The target was a STAS/SEC14 domain-containing protein from Paraglaciecola: MIEHGSFELEITGNVLILRAFDSWNYQTASRWVEETKELASHLKSNPWLCICDLTQWELATPDIHYAVLDLNLWLDENNLRYLAIVHNSALQKAVLQKSHEVFRNVEVEYFSNLDEGYAWLESVSSSLDSKNSKASNHL

The starting binder was a nanobody: QVQLAESGGGLVQPGGSLRLSCSASGGISGLNLVGWYRQAPGKQRELVASILIPIPGNTNYADSVKGRFTISRDNVEKRVYLEMNNLKPEDTAVYYCNALRRGSRYWGQGTQVTVSS

A model of the two together, with the target as the first chain:
Amino acid sequence: MIEHGSFELEITGNVLILRAFDSWNYQTASRWVEETKELASHLKSNPWLCICDLTQWELATPDIHYAVLDLNLWLDENNLRYLAIVHNSALQKAVLQKSHEVFRNVEVEYFSNLDEGYAWLESVSSSLDSKNSKASNHL
Amino acid sequence: QVQLAESGGGLVQPGGSLRLSCSASGGISGLNLVGWYRQAPGKQRELVASILIPIPGNTNYADSVKGRFTISRDNVEKRVYLEMNNLKPEDTAVYYCNALRRGSRYWGQGTQVTVSS
Repeated sequence: MIEHGSFELEITGNVLILRAFDSWNYQTASRWVEETKELASHLKSNPWLCICDLTQWELATPDIHYAVLDLNLWLDENNLRYLAIVHNSALQKAVLQKSHEVFRNVEVEYFSNLDEGYAWLESVSSSLDSKNSKASNHL
Repeated sequence: QVQLAESGGGLVQPGGSLRLSCSASGGISGLNLVGWYRQAPGKQRELVASILIPIPGNTNYADSVKGRFTISRDNVEKRVYLEMNNLKPEDTAVYYCNALRRGSRYWGQGTQVTVSS
């Protein structure tokens, strides 16, 4: 069983960061889904954010569709609130927009450069802080 | 490459306690997640407990071990522990340390825990 393409996952605060590389096959997508859910299970008790750096990603084989759908439905039900997608092409953006149509609770925004993605997450993050349990000192 | 080494397994009577230790080459501060999995003969491997490294105090437990097991990390960022109390025969398994780094997952070799009268 050989993976094609790769990814990195990193957590900073309540932000999950994905960096995706090259073209993915099913084996790579499956590991990505498993590891994303594993890390996010530690974040999901409170609202959290995600940024996907796809600037070095070339898409994936069509057989990953079910895995992507499964993960997106899980994320929508597990407290993801803001998702920044940093894409490298109009085609990539269009494919991702279609897959993200299942989101009911996640606000998704699309950027063509990473700095804008991070800036957006910083701006929406203050909205989450006002809603969290840290609001206990407002009374 | 991260190398993981488990220790602390053994034979214990029901109701007894053990503390497992997992050391990571280069320490744990660069990891996303460290966890303990277990596999009994003829069963699928299952998560026992996990600890998120970048955010202090962030732990998860399987329902079957809540209140009996505690996952923790040392102050010098070298080791993760699984303190197992009130052990039951159903806890008998090989226990594996697992770590997630940015782009890869690492497994220890496993340590046997046997709970038997």

The site combined a target strand, running through Glu8, Leu9, Glu10 and Ile11, with a helical face carrying Glu35, Glu38, Leu39 and His42. Residues are numbered sequentially along each chain, not by an antibody scheme. All structures and binding effects here were computed rather than observed. Each mutant was built on, and compared with, the best design so far, called the parent sequence.

N32F put an aromatic ring in CDR1, where Asn32 had hydrogen-bonded to the backbone of target Leu9. Binding-wise, the mutant was predicted to be severely impaired. It had no reliable placement on the target, perhaps because a bulky, nonpolar ring suited the strand's polar backbone poorly.

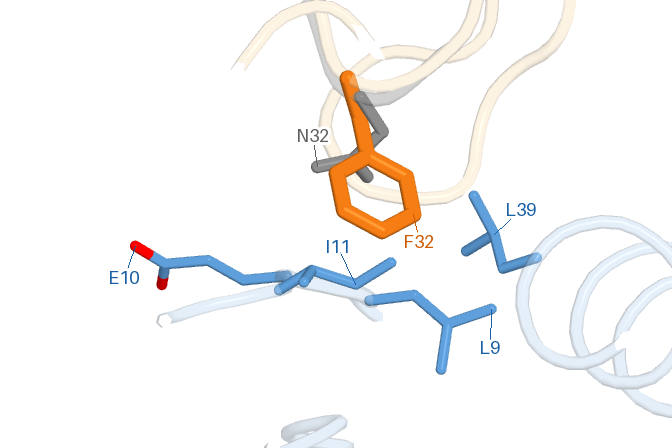
N32F laid onto the parent's pose, with the old side chain gray, the new one orange and target Leu9, Glu10, Ile11 and Leu39 blue. Throughout, dashed lines are the polar contacts of just the one model drawn; the text goes by what most predictions agree on, which may be fewer bonds.

S50R replaced CDR2's Ser50, which hydrogen-bonded to target His42. Under this edit, the modelled interaction was strongly disfavoured. No convincing complex emerged, and arginine may simply have been too long for the space.

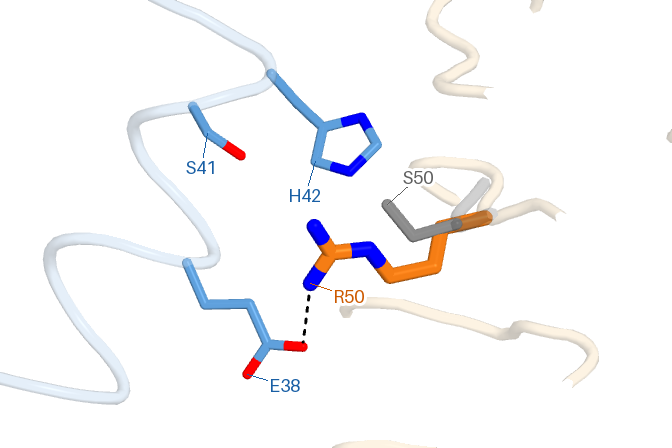
S50R beside target Glu38, Ser41 and His42.

N32D turned the asparagine bonded to target Leu9 into a similarly shaped acid. As far as predicted binding went, this was beneficial, and the mutant became the parent sequence. Asp32 rested against target Glu10, while the backbone of binder Gly103 gained hydrogen bonds to target Arg31 and the Leu9 backbone. Those bonds may have outweighed the cost of bringing two acids together.

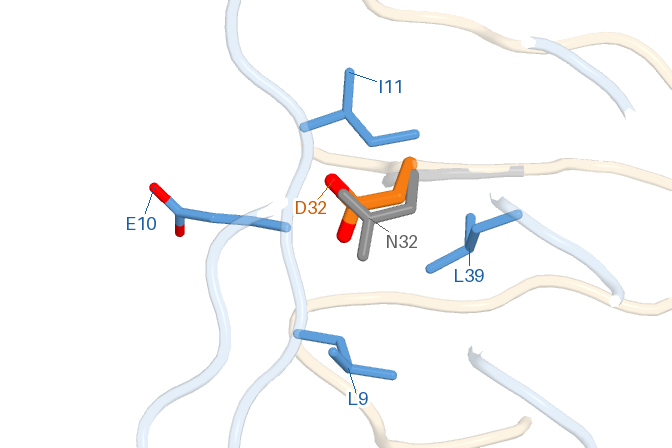
N32D with target Leu9, Glu10, Ile11 and Leu39.

G103P changed the CDR3 glycine that now bonded to target Leu9 and Arg31. With proline present, the binder's hold was expected to loosen sharply. Its position became uncertain. Proline restricts the backbone and lacks an amide hydrogen, either of which could have spoiled pairing with the strand.

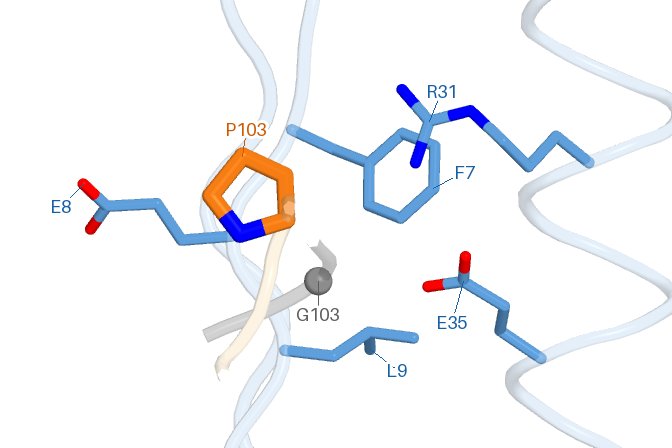
G103P laid onto the parent's pose, near target Glu8, Leu9 and Arg31.

L52I reshaped a CDR2 side chain lying against target Ile11 and His42. Predicted affinity for the target worsened. Isoleucine touched the same two residues, so the contacts did not explain the loss.

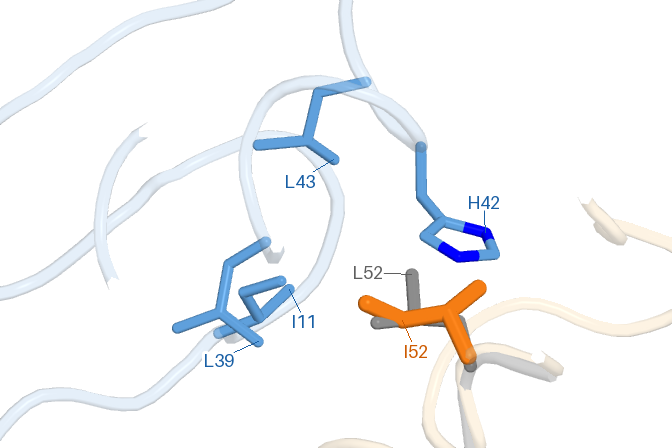
L52I among target Ile11, Leu39, His42 and Leu43.

G103V added a branched side chain to the glycine bonded to target Leu9 and Arg31. In binding terms, the mutant was computed to be badly impaired. Val103 met target Glu8 and Glu10 instead, and the binder shifted, losing contacts with target Leu39 and Ser41 and between its Asp32 and target Glu10. Together with proline, this suggested a need for glycine's smallness or flexibility.

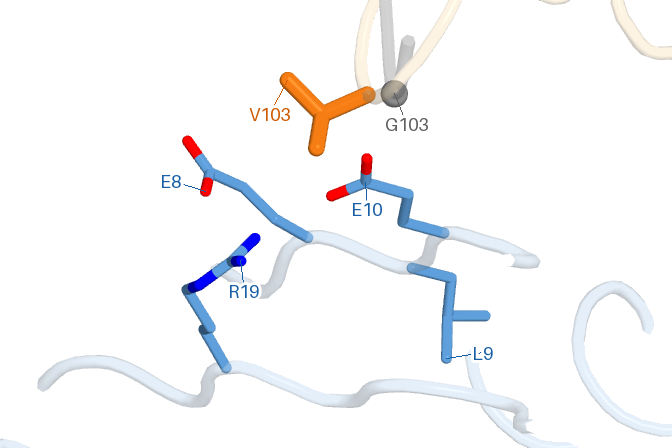
G103V with the parent laid onto the new pose, near target Glu8, Leu9, Glu10 and Arg19.

D32A removed the carboxylate from the residue resting on target Glu10. Under this edit, predicted interaction was heavily disfavoured, and no dependable binding mode remained. Since both alanine and phenylalanine fared poorly, the position seemed to need a compact polar group.

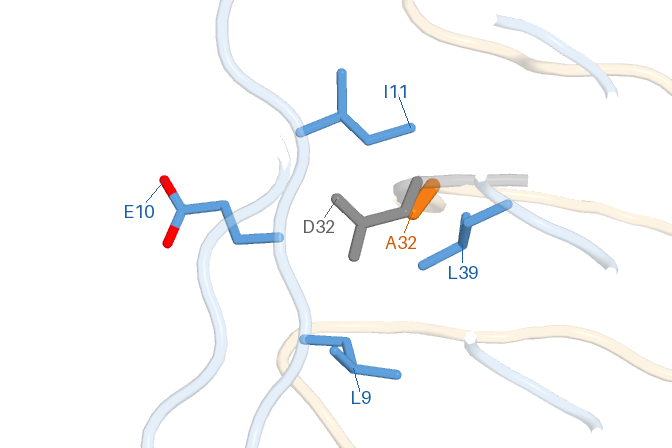
D32A beside target Leu9, Glu10, Ile11 and Leu39.

L100I and R102K came together in CDR3. Leu100 had contacted target Glu35 and Leu39, while Arg102 formed salt bridges with target Glu8 and Glu10. For modelled binding, the pair was highly detrimental, leaving the interface unresolved. Even conservative swaps alter shape and reach, though neither edit could be blamed individually.

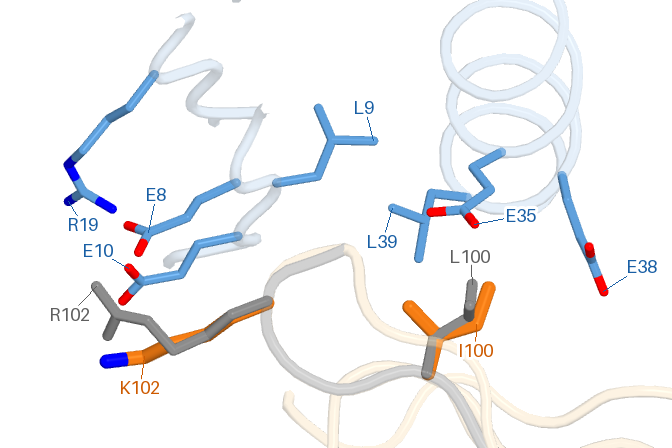
L100I and R102K with target Glu8, Glu10, Glu35 and Leu39.

P54S replaced a CDR2 proline that only grazed target Ile11. With serine present, the binder's hold was predicted to tighten, and the edit joined the parent sequence. Ser54 made equally little contact, and binder Asn60 lost its hydrogen bond to target Ser41. The contacts offered no explanation, although a freer loop may have helped.

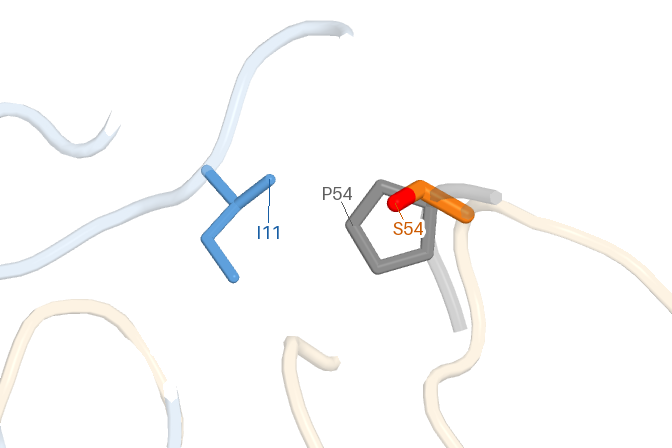
P54S next to target Ile11.

S54R put a long, charged side chain where serine brushed target Ile11. Computed affinity fell steeply. The binder could not be placed with confidence, possibly because there was little room here.

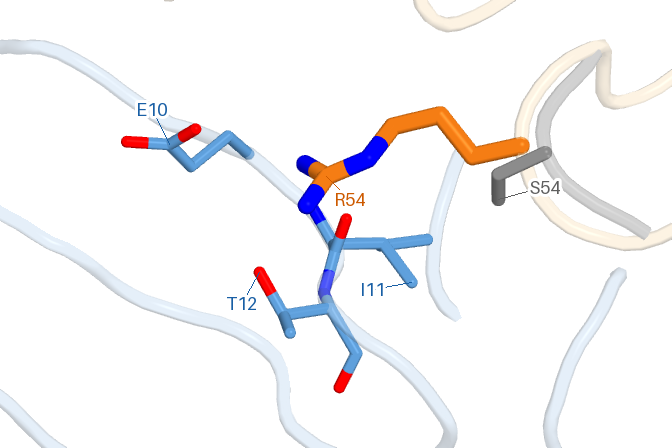
S54R laid onto the parent's pose, near target Glu10, Ile11 and Thr12.

S54L made the same light contact with target Ile11 hydrophobic. Binding-wise, the mutant was predicted to be greatly impaired, again without a trustworthy complex. Leucine and arginine are both larger than serine or proline, so bulk was a plausible shared problem.

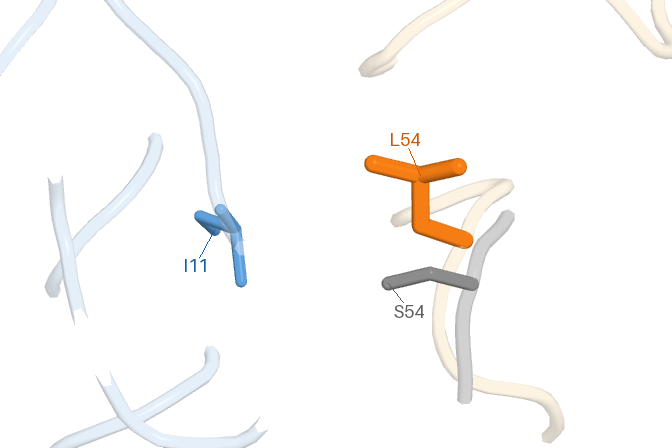
S54L next to target Ile11.

I55S and T59N changed two CDR2 residues at the fringe of the interface, with Ile55 skimming target Gly13 and Thr59 skimming target His42. Under the pair, modelled interaction was favoured, and both entered the parent sequence. Ser55 settled against target Gly13 and hydrogen-bonded to its backbone, while Asn59 stayed peripheral. Binder Ser54 gained a bond to the backbone of target Ile11, and binder Asn58 traded its side-chain contacts with target His42 for a backbone pairing there and a bond to target Ser45. This polar network probably helped, but neither edit was tested alone.

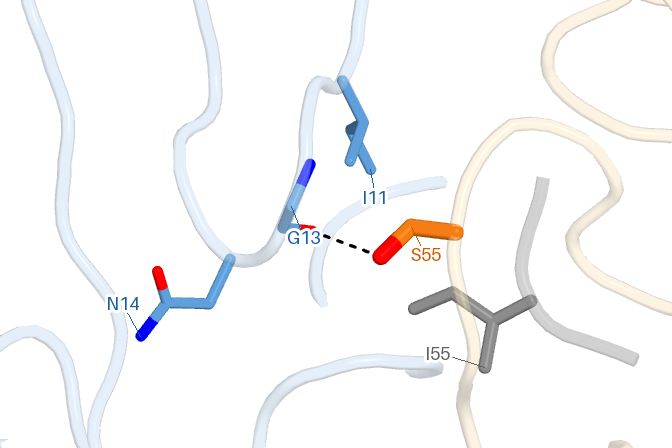
I55S with target Ile11, Gly13 and Asn14.

D32N and L33V altered CDR1. Asp32 had sat against target Glu10 and bonded to the Ile11 backbone, while Leu33 spanned target Glu38, Leu39 and His42. As far as predicted binding went, the combination was very detrimental. Asn32 kept the hydrogen bond, but Val33 reached only Leu39, and binder Asn60, Leu100 and Arg102 each lost a contact. Thinner packing on the helix may have added to the cost of undoing N32D.

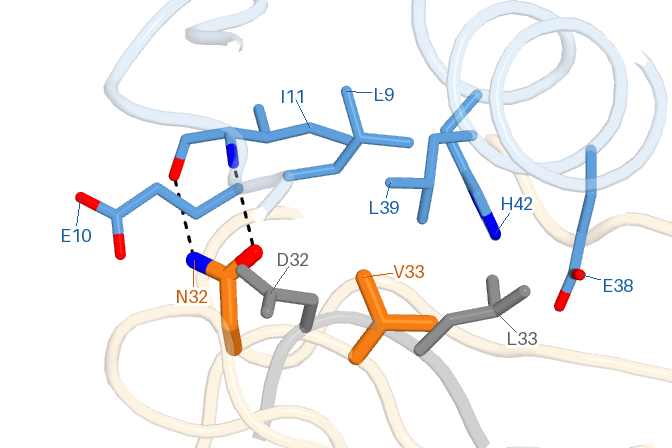
D32N and L33V with target Glu10, Ile11, Glu38, Leu39 and His42.

N58S shortened a CDR2 residue that bonded to target His42 through its backbone and to target Ser45 through its side chain. With this edit present, the binder's grip was expected to stay about the same, and the parent sequence was kept. The backbone bonds survived while the Ser45 bond vanished, suggesting that the latter contributed little.

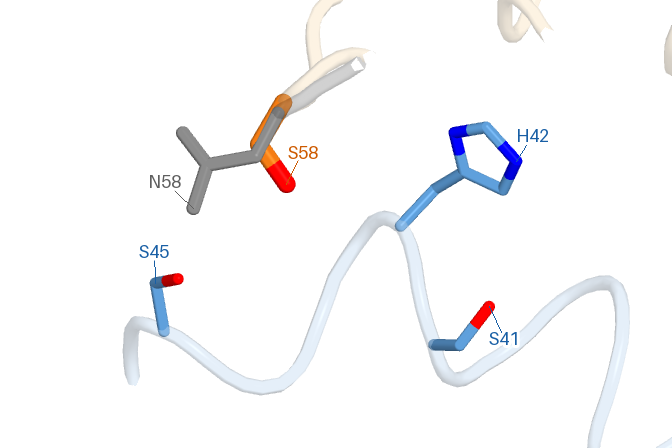
N58S near target Ser41, His42 and Ser45.

R102I removed the CDR3 charge that bridged target Glu8 and Glu10, close to the like-charged target Arg19. Predicted affinity worsened greatly. Ile102 still touched both glutamates, but the salt bridges disappeared, as did the backbone bonds from binder positions 102 and 103 to target Leu9. Arginine probably anchored the loop, a role worth more than any relief from repulsion.

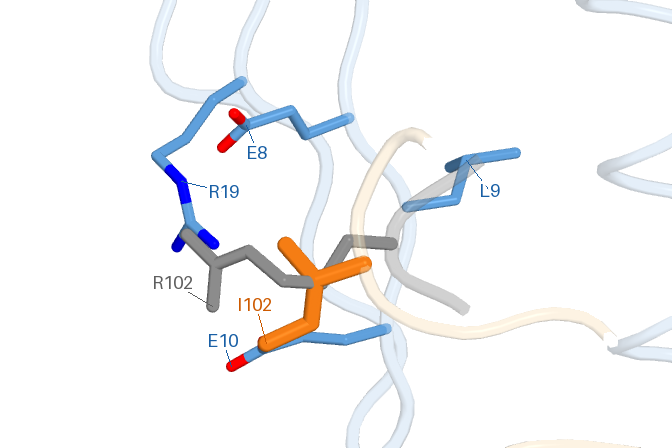
R102I with target Glu8, Leu9, Glu10 and Arg19.

The best design carried N32D, P54S, I55S and T59N, and was predicted to bind far better than the start: QVQLAESGGGLVQPGGSLRLSCSASGGISGLDLVGWYRQAPGKQRELVASILISSPGNNNYADSVKGRFTISRDNVEKRVYLEMNNLKPEDTAVYYCNALRRGSRYWGQGTQVTVSS

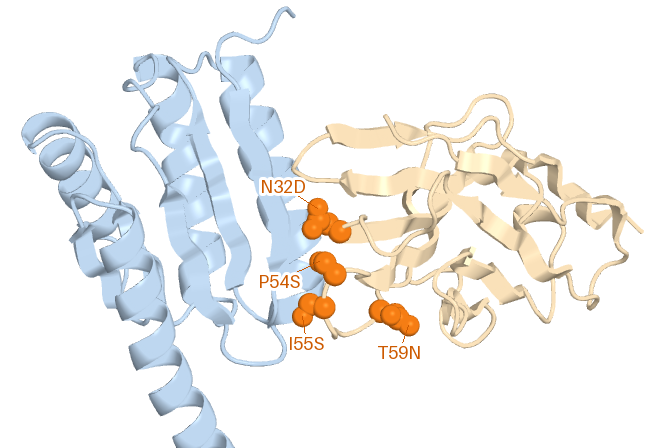
The final complex, with the target pale blue, the binder pale orange and the side chains changed by N32D, P54S, I55S and T59N as orange spheres.

The predictions favoured a binder that hydrogen-bonded along the target's strand backbone and matched its acidic side chains. In CDR3, that meant arginine at 102, facing target Glu8 and Glu10, and glycine at 103, paired with target Leu9. Binder position 32 preferred a compact polar residue, with aspartate ahead of asparagine, and serines at 54 and 55 extended the bonding along target Ile11 and Gly13.

On the helical side, the favoured design kept leucines at 33, 52 and 100 for packing, and a small serine at 50 against target His42. Binder Tyr37 and Arg105 engaged target Glu38, and binder Asn60 engaged target Ser41 and His42, though these three were never varied. The changes to avoid were bulk at binder positions 50 and 54, nonpolar residues at 32 and 102, replacing Gly103, and trading interface leucines for beta-branched residues, although only L52I tested that last point alone.